The binder covers a largely hydrophobic surface on probable plastid-lipid-associated protein 11, chloroplastic (PAP11), from Arabidopsis thaliana. One side is helical, with exposed phenylalanines bordered by charged residues. The other is a stretch of strand and loop presenting tryptophan, leucine and proline.

Target sequence: CSIFANPAQRAKRKLLELISEEDRGLRTQKDPKKRDEIVNAIESMTVIGRSSITTDDSLSATWRLLWTTEKEQLFIIEKAGLFGTTAGDVLQVIDVNKRILNNVITFPPDGVFFVRSDIDIASPQRVNFRFNSAVLRGKNWELPLPPFGKGWFENVYMDGEIRVAKDIRGDYLIVDRAPYNWTESFV

Starting minibinder, 120 residues: DPLEELWKALEALERLARALKLDPESPEAYLELAKALLRLAKALARLAVEEDRAGNYQEALLLYFQAIWALFRALFELELALEQETDPSRREQLERLIKELEDKIREYLERARQLEEKLS

Co-folded model of the target and the binder:
């Protein structure tokens, strides 16, 4: 009963339930009421995670997208069908010690789009990033693309399973730790 | 000259992207960026045709993918413009342009597929 689930675990479970059928955010884009419910649940996680350090070595991981409000990422996922494919796992690959972040969108069986970024830790919860290159790769070809952009995100909650972040544009990101490691050489 | 057109399009893209940071989130700004990206895509496609005619199929293929990328970026900017636009007449114009860009993406993808067959 209640002795097996503390308030933090209940808030986390509620958040994960709210996002579970939102198709990584595609359904949420046209449902402001659902978006408000999820944002309110994120605020509960923010309170729980307040004062924690979310930029230590445990941030280094392959993170897999569960839900986002970021329009460009959702647009790419939504329009994959125009290219005859579907978006697979969408990843953030972070290595704090090497100061790198790769944003990755996979397009099985052989496609991948990724953006390489440099990062620096700005505060206990905030990471600055700057895009430095982008690549679109298929089975037998690779196309470098012009990168641009910089910003920050704050990990307002992080544990052994999930991470919840807010960025400079006011967008939200919820990810879990992938059961695998992704590298540029694994395509 | 396709190379000069490409250079001009890249410069226009950079200026418009910078303007969006100074005067963001208007339908007009998004539309102007989309138009620049469309011009870039057309220049890249013309270069791709030249390489195809010269038998340089790998070069042509990569140029088509660059054109498709520019069209895809233009499509994104038009969706942002449409999201902000409230005038029914302007919304209809944006929707027509979105359809045109989707059709052009499909056209260039078919050209790219044909080139891949030549390379296999």
């Amino acid at each position: 009963c209640s002795i097996f689930a503390n308030p933090a675990q209940r808030a986390k479970r509620k958040l994960l339930e709210l996002i579970s059928e939102e198709d990584r955010g595609l359904r949420t884009q046209k449902d402001p009421k659902k978006r408000d419910e999820i944002v309110n649940a994120i605020e509960s996680m923010t309170v729980i995670g307040r004062s924690s350090i979310t930029t230590d070595d445990s941030l280094s991981a392959t993170w897999r997208l569960l839900w986002t409000t970021e329009k460009e990422q959702l647009f790419i996922i939504e329009k994959a069908g125009l290219f005859g494919t579907t978006a697979g796992d969408v990843l953030q690959v972070i290595d704090v010690n090497k100061r790198i972040l790769n944003n990755v969108i996979t397009f099985p069986p052989d496609g991948v789009f990724f953006v390489r970024s440099d990062i620096d830790i700005a505060s206990p919860q905030r990471v600055n990033f700057r895009f430095n290159s982008a690549v679109l790769r298929g089975k037998n070809w690779e196309l470098p693309l012009p990168p641009f952009g910089k910003g920050w995100f704050e990990n307002v909650y992080m544990d052994g399973e999930i991470r919840v972040a807010k960025d400079i544009r006011g967008d939200y990101l919820i990810v879990d730790r992938a059961p695998y490691n992704w590298t540029e050489s694994f395509v | 000259d396709p190379l000069e057109e490409l250079w001009k399009a890249l410069e226009a893209l950079e200026r418009l992207a910078r303007a969006l940071k100074l005067d963001p989130e208007s339908p007009e700004a998004y539309l102007e960026l989309a138009k620049a990206l469309l011009r870039l895509a057309k220049a890249l496609a013309r270069l791709a045709v030249e390489e195809d005619r010269a038998g340089n199929y790998q070069e042509a293929l990569l140029l088509y993918f660059q054109a498709i990328w520019a069209l895809f970026r233009a499509l994104f900017e038009l969706e942002l413009a449409l999201e902000q636009e409230t005038d029914p007449s302007r919304r209809e114009q944006l929707e027509r342009l979105i359809k045109e860009l989707e059709d052009k993406i499909r056209e260039y993808l078919e050209r790219a597929r044909q080139l891949e067959e030549k390379l296999s």

All structures and binding outcomes here are computed, not measured.

At the start, binder helix 3 supplies most of the interface. Its Ile68, Phe72, Leu75 and Phe76 cover the helical side around target Phe75 and Phe83, while its Phe65, Gln66 and Trp69 lie along the stretch from target Trp141 to Pro146. Helix 4 rests against target Leu82 and Phe83. Each round changes the reference, meaning the best binder so far, and is compared with it.

## Round 1: L75R

With L75R, the predicted association with the target seems to deteriorate. Binder Leu75 lies against target Phe75. Arginine gives up that contact in a different pose, forming a salt bridge with target Glu72 but also approaching the positive target residues Lys71 and Arg169. The bridge probably cannot repay the lost hydrophobic contact and the repulsion. The starting design remains the reference.

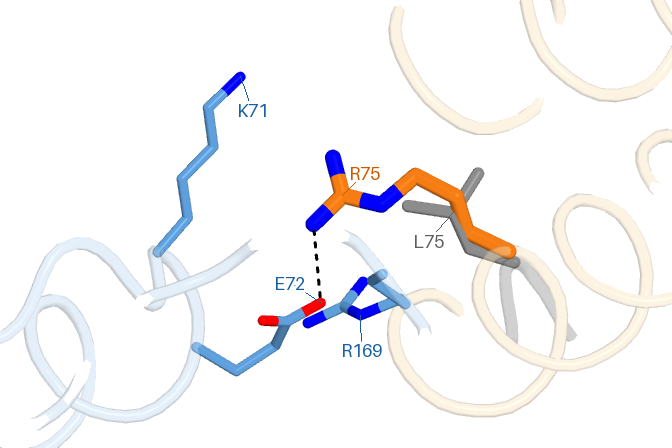
L75R near target Lys71, Glu72 and Arg169, with the old binder laid onto the new pose, the old side chain gray, the new one orange and target residues blue. In every panel, a dashed line is a polar contact in that particular model; only those that persist from model to model count as bonds in the text.

## Round 2: W7Y/E11R/E14Y

Assuming the binder acquires W7Y/E11R/E14Y, the complex is expected to be slightly less stable. These helix 1 positions have no steady contact with the target before or after, so contacts do not explain the small loss. The changes are dropped.

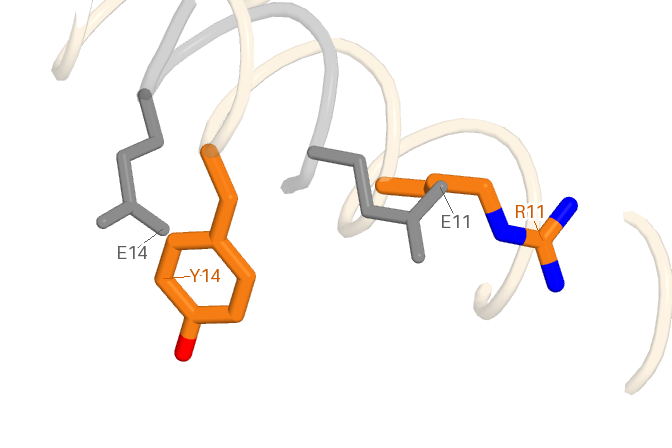
E11R and E14Y, with no target residue close enough to draw.

## Round 3: E77Q

With E77Q, the binder likely ranks alongside the reference in predicted binding. Neither glutamate nor its neutral amide engages the target from this helix 3 position. Elsewhere, binder Leu13, Lys21 and Leu62 gain contacts while binder Trp69 leaves target Pro146. With no net benefit, the change is not kept.

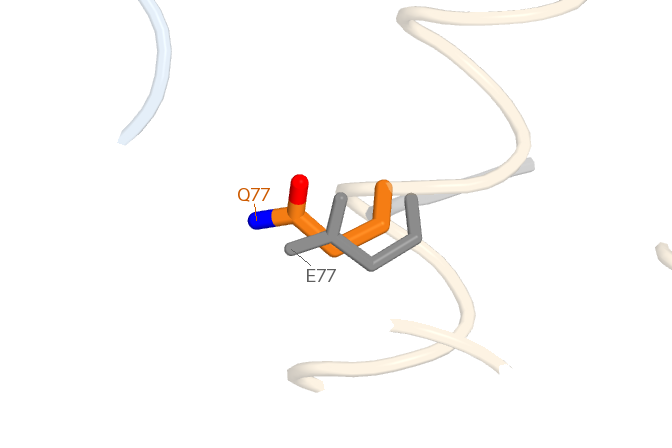
E77Q, with no target residue near enough to show.

## Round 4: E77Y

Provided E77Y is present, the binder's hold is predicted to tighten slightly. Tyrosine makes no steady target contact either. Binder Trp69 again leaves target Pro146, and binder Glu79 nears the like-charged target Glu78, neither of which explains a gain. Since glutamine removes the same charge without benefit, the aromatic ring may matter indirectly. E77Y enters the reference.

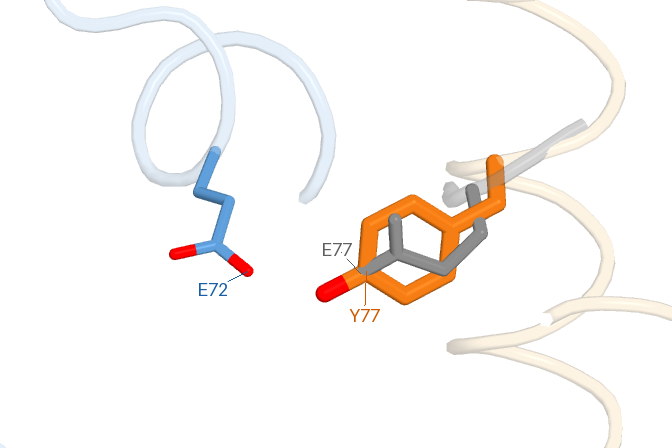
E77Y, shown with target Glu72.

## Round 5: F65I

The F65I variant's modelled engagement with the target likely remains steady. On helix 3, isoleucine rests against target Trp141 just as phenylalanine does, suggesting that this contact needs no aromatic ring. Helix 1 gains contacts with target Pro146 and Phe148, while binder Ile105 loses target Phe83. The reference keeps Phe65.

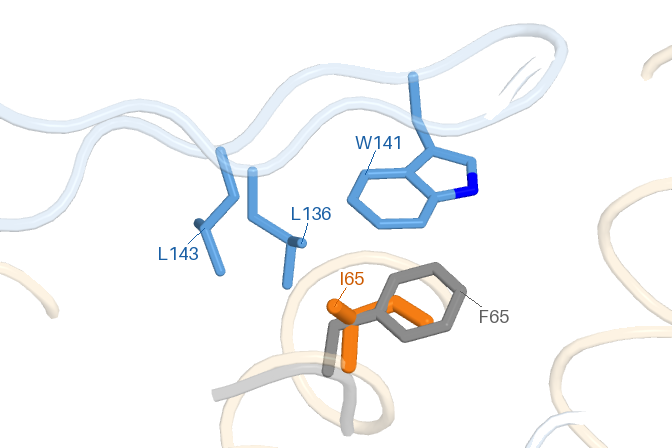
F65I beside target Leu136, Trp141 and Leu143.

## Round 6: L3E/W7E/Y77E

Compared with the reference, L3E/W7E/Y77E produces looser predicted binding. None of these positions, in helices 1 and 3, steadily touches the target in either form. Binder Trp69 regains target Pro146 and binder Glu79 moves away from target Glu78, reversing the shifts of round 4. Losing binder Tyr77 may contribute, as may the added negative charge, but their effects cannot be separated. The set is discarded.

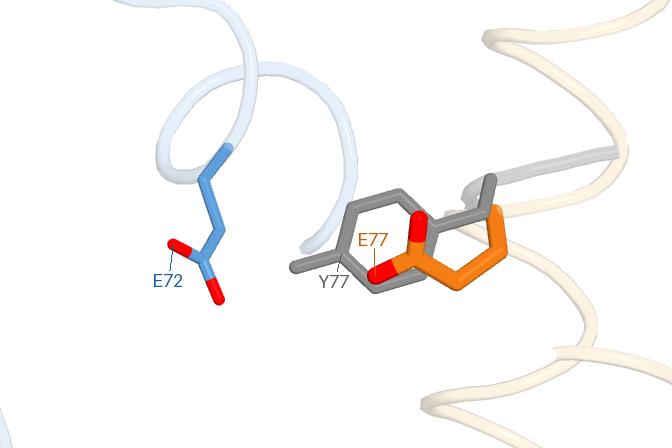
Y77E, shown with target Glu72.

## Round 7: L75R

With L75R, now on the binder carrying Tyr77, the predicted association seems to deteriorate sharply. This time arginine keeps the contact with target Phe75 but also lies against target Lys79, bringing positive charges together. That lysine loses its salt bridges to binder Glu79 and Glu102, and new contacts from binder Trp7 do not make up the difference. Both attempts put arginine near positive target residues, so charge is a plausible shared cause. The reference retains Leu75.

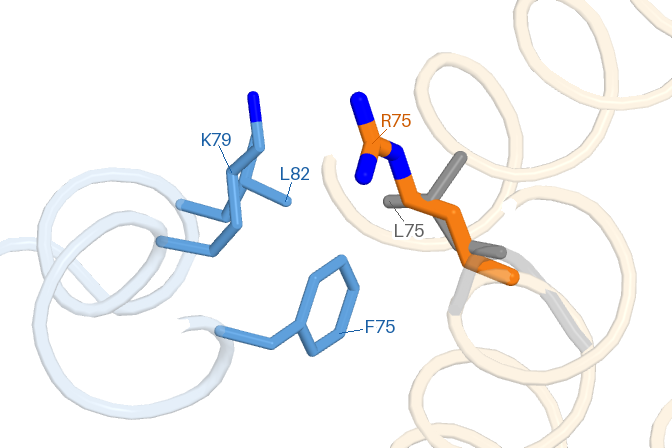
L75R beside target Phe75, Lys79 and Leu82.

## Round 8: A70Y

Once the binder acquires A70Y, the complex is expected to be more stable. Alanine at this helix 3 position has no steady target contact, and tyrosine only grazes target Pro146. The larger difference lies elsewhere, as binder Leu61, Leu62 and Glu116 close around target Trp141. Better burial of that broad ring may explain the gain, which would make the tyrosine's role mostly indirect. A70Y is carried forward.

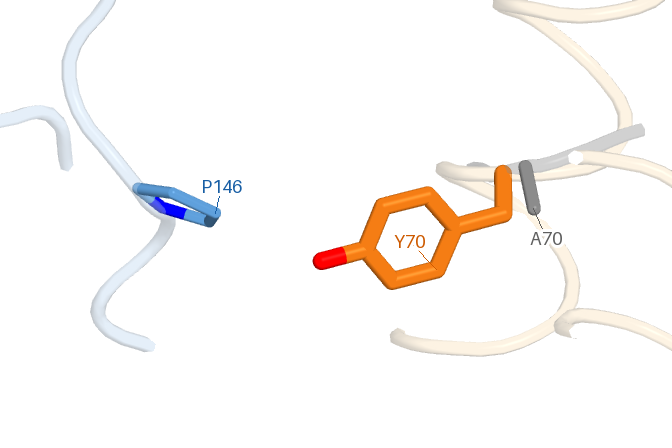
A70Y near target Pro146.

## Round 9: A17L/L47A

With A17L/L47A, the binder likely ranks level with the reference in computed affinity. Binder Leu17 reaches from helix 1 to target Phe148, which alanine does not, while position 47 in helix 2 stays out of contact. Binder Leu62 loses target Trp141 and binder Glu102 loses target Leu82, perhaps offsetting the new hydrophobic contact. Neither change is kept.

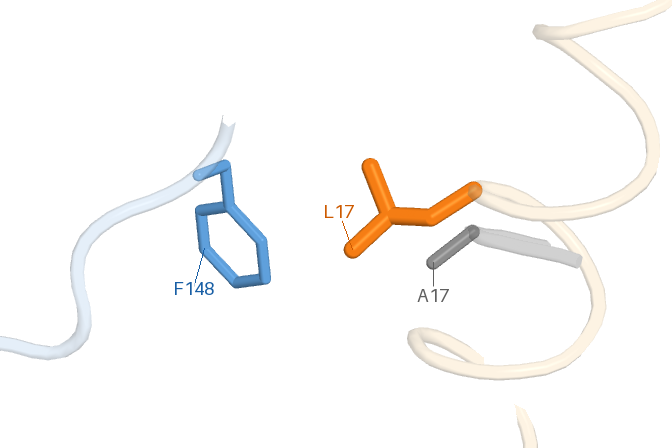
A17L beside target Phe148.

## Round 10: R18Y

Provided R18Y is present, the binder's grip is predicted to hold. Unlike the arginine, this helix 1 tyrosine settles against target Gly149 and Lys150. Binder Glu14 and Leu20 gain hydrogen bonds to the target, but binder Arg73 loses its salt bridge with target Glu72. The wider footprint brings no evident advantage, and the reference stands.

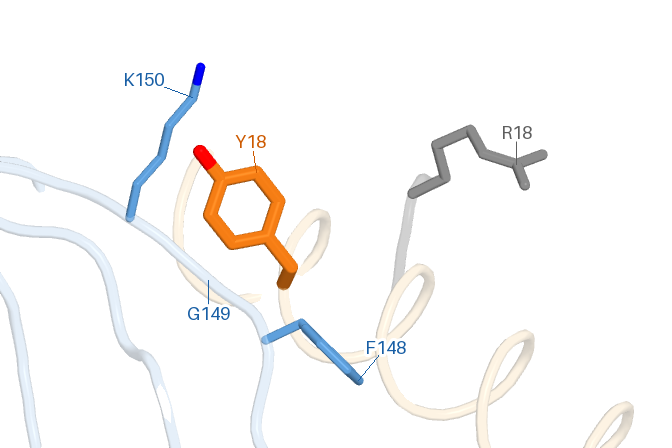
R18Y near target Phe148, Gly149 and Lys150, with the old binder laid onto the new pose.

## Round 11: W69F/R73M/F76A

The W69F/R73M/F76A variant's modelled engagement likely fades. All these changes fall on the binding face of helix 3, and the pose shifts. Binder Phe69 keeps target Leu145 but trades target Phe113 for Pro146. Uncharged binder Met73 cannot preserve the salt bridge to target Glu72. Binder Ala76 still touches target Phe75 but no longer reaches target Lys71 and Glu72. Reduced packing and lost charge pairing are both plausible costs, though neither is isolated. The set is dropped.

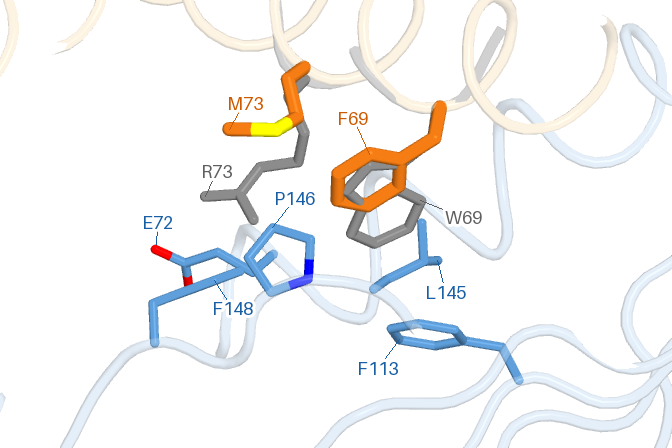
W69F and R73M with target Glu72, Phe113, Leu145, Pro146 and Phe148.

## Round 12: L3E/A17L/R113Y

Relative to the reference, L3E/A17L/R113Y produces equivalent predicted binding. On helix 4, binder Arg113 only brushes target Phe83, whereas tyrosine hydrogen bonds to its backbone. Neither helix 1 change makes steady contact, so the reach of binder Leu17 in round 9 is not dependable. Binder Trp69 shifts partners, and binder Gln66 and Glu102 lose packing. The reference is unchanged.

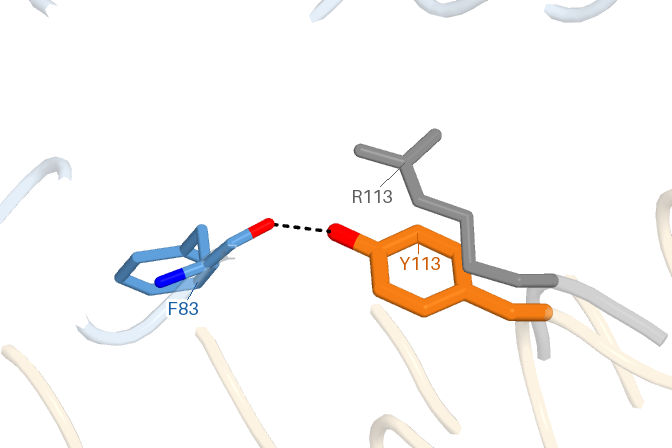
R113Y beside target Phe83.

## Round 13: W7K/L109M

With W7K/L109M, the predicted association seems to improve. Binder position 7 has no steady target contact either way, and Met109 on helix 4 meets target Phe83 as leucine does. Binder Phe72 gains target Leu82, while binder Glu79 loses its salt bridge with target Lys79. Flexible methionine may let this hydrophobic patch fit more closely, and lysine may suit helix 1 better than tryptophan, but neither can be credited alone. Both enter the reference.

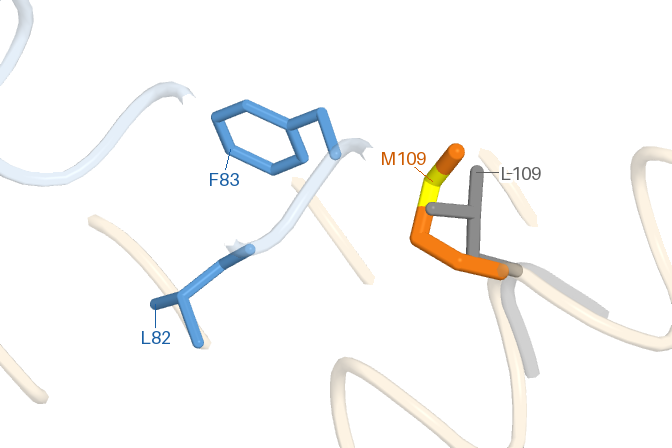
L109M beside target Leu82 and Phe83.

## Round 14: F76W

Assuming the binder acquires F76W, the complex is expected to be about as stable as before. Tryptophan covers target Lys71, Glu72 and Phe75, as phenylalanine does, so the larger ring finds no new partner. Binder Leu62 loses target Leu143, and binder Arg73 loses target Phe148. The reference keeps Phe76.

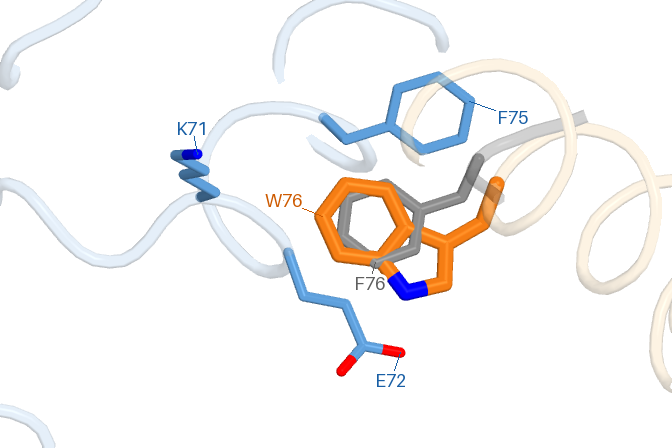
F76W beside target Lys71, Glu72 and Phe75.

## The resulting design

The best design is that of round 13. It carries W7K/A70Y/E77Y/L109M, has a confidently modelled interface, and ranks far above the start in predicted binding.

Final sequence: DPLEELKKALEALERLARALKLDPESPEAYLELAKALLRLAKALARLAVEEDRAGNYQEALLLYFQAIWYLFRALFYLELALEQETDPSRREQLERLIKELEDKIREYMERARQLEEKLS

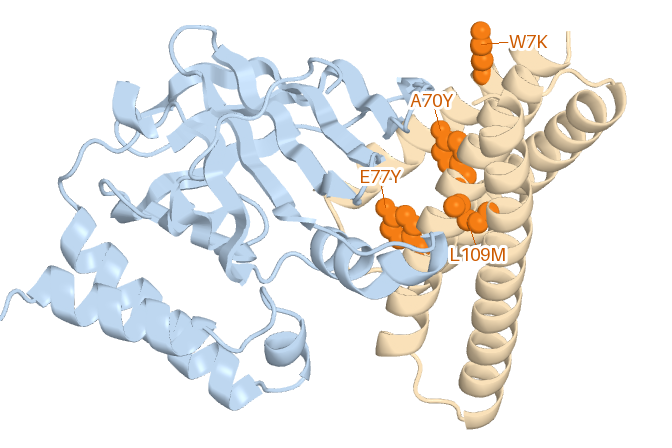
The final complex, with the target pale blue, the binder pale orange and side chains that differ from the start as orange spheres.

## What this target wants

The predictions favor a hydrophobic binder face spanning both sides of the site. On the helical side, binder Phe72 is central, with Leu75 and Phe76 covering target Phe75, and binder Ile68, Ile105 and Met109 surrounding target Phe83. On the other side, binder Leu61, Leu62, Phe65 and Glu116 enclose target Trp141, while binder Trp69 covers target Leu145. Isoleucine at binder position 65 and tryptophan at 76 are tolerated without gain.

Around this core, the favored design pairs opposite charges: binder Arg73 with target Glu72, binder Glu83 with target Lys71, and binder Glu102 with target Lys79. Tyrosine is favored at binder position 70, and slightly at 77, despite little or no direct contact.

The predictions argue against arginine at binder position 75, against shrinking the aromatics at 69 and 76 while removing Arg73, and against placing glutamates at 3, 7 and 77 together. Variants with extra helix 1 contacts show no predicted gain, so helices 3 and 4 deserve attention first.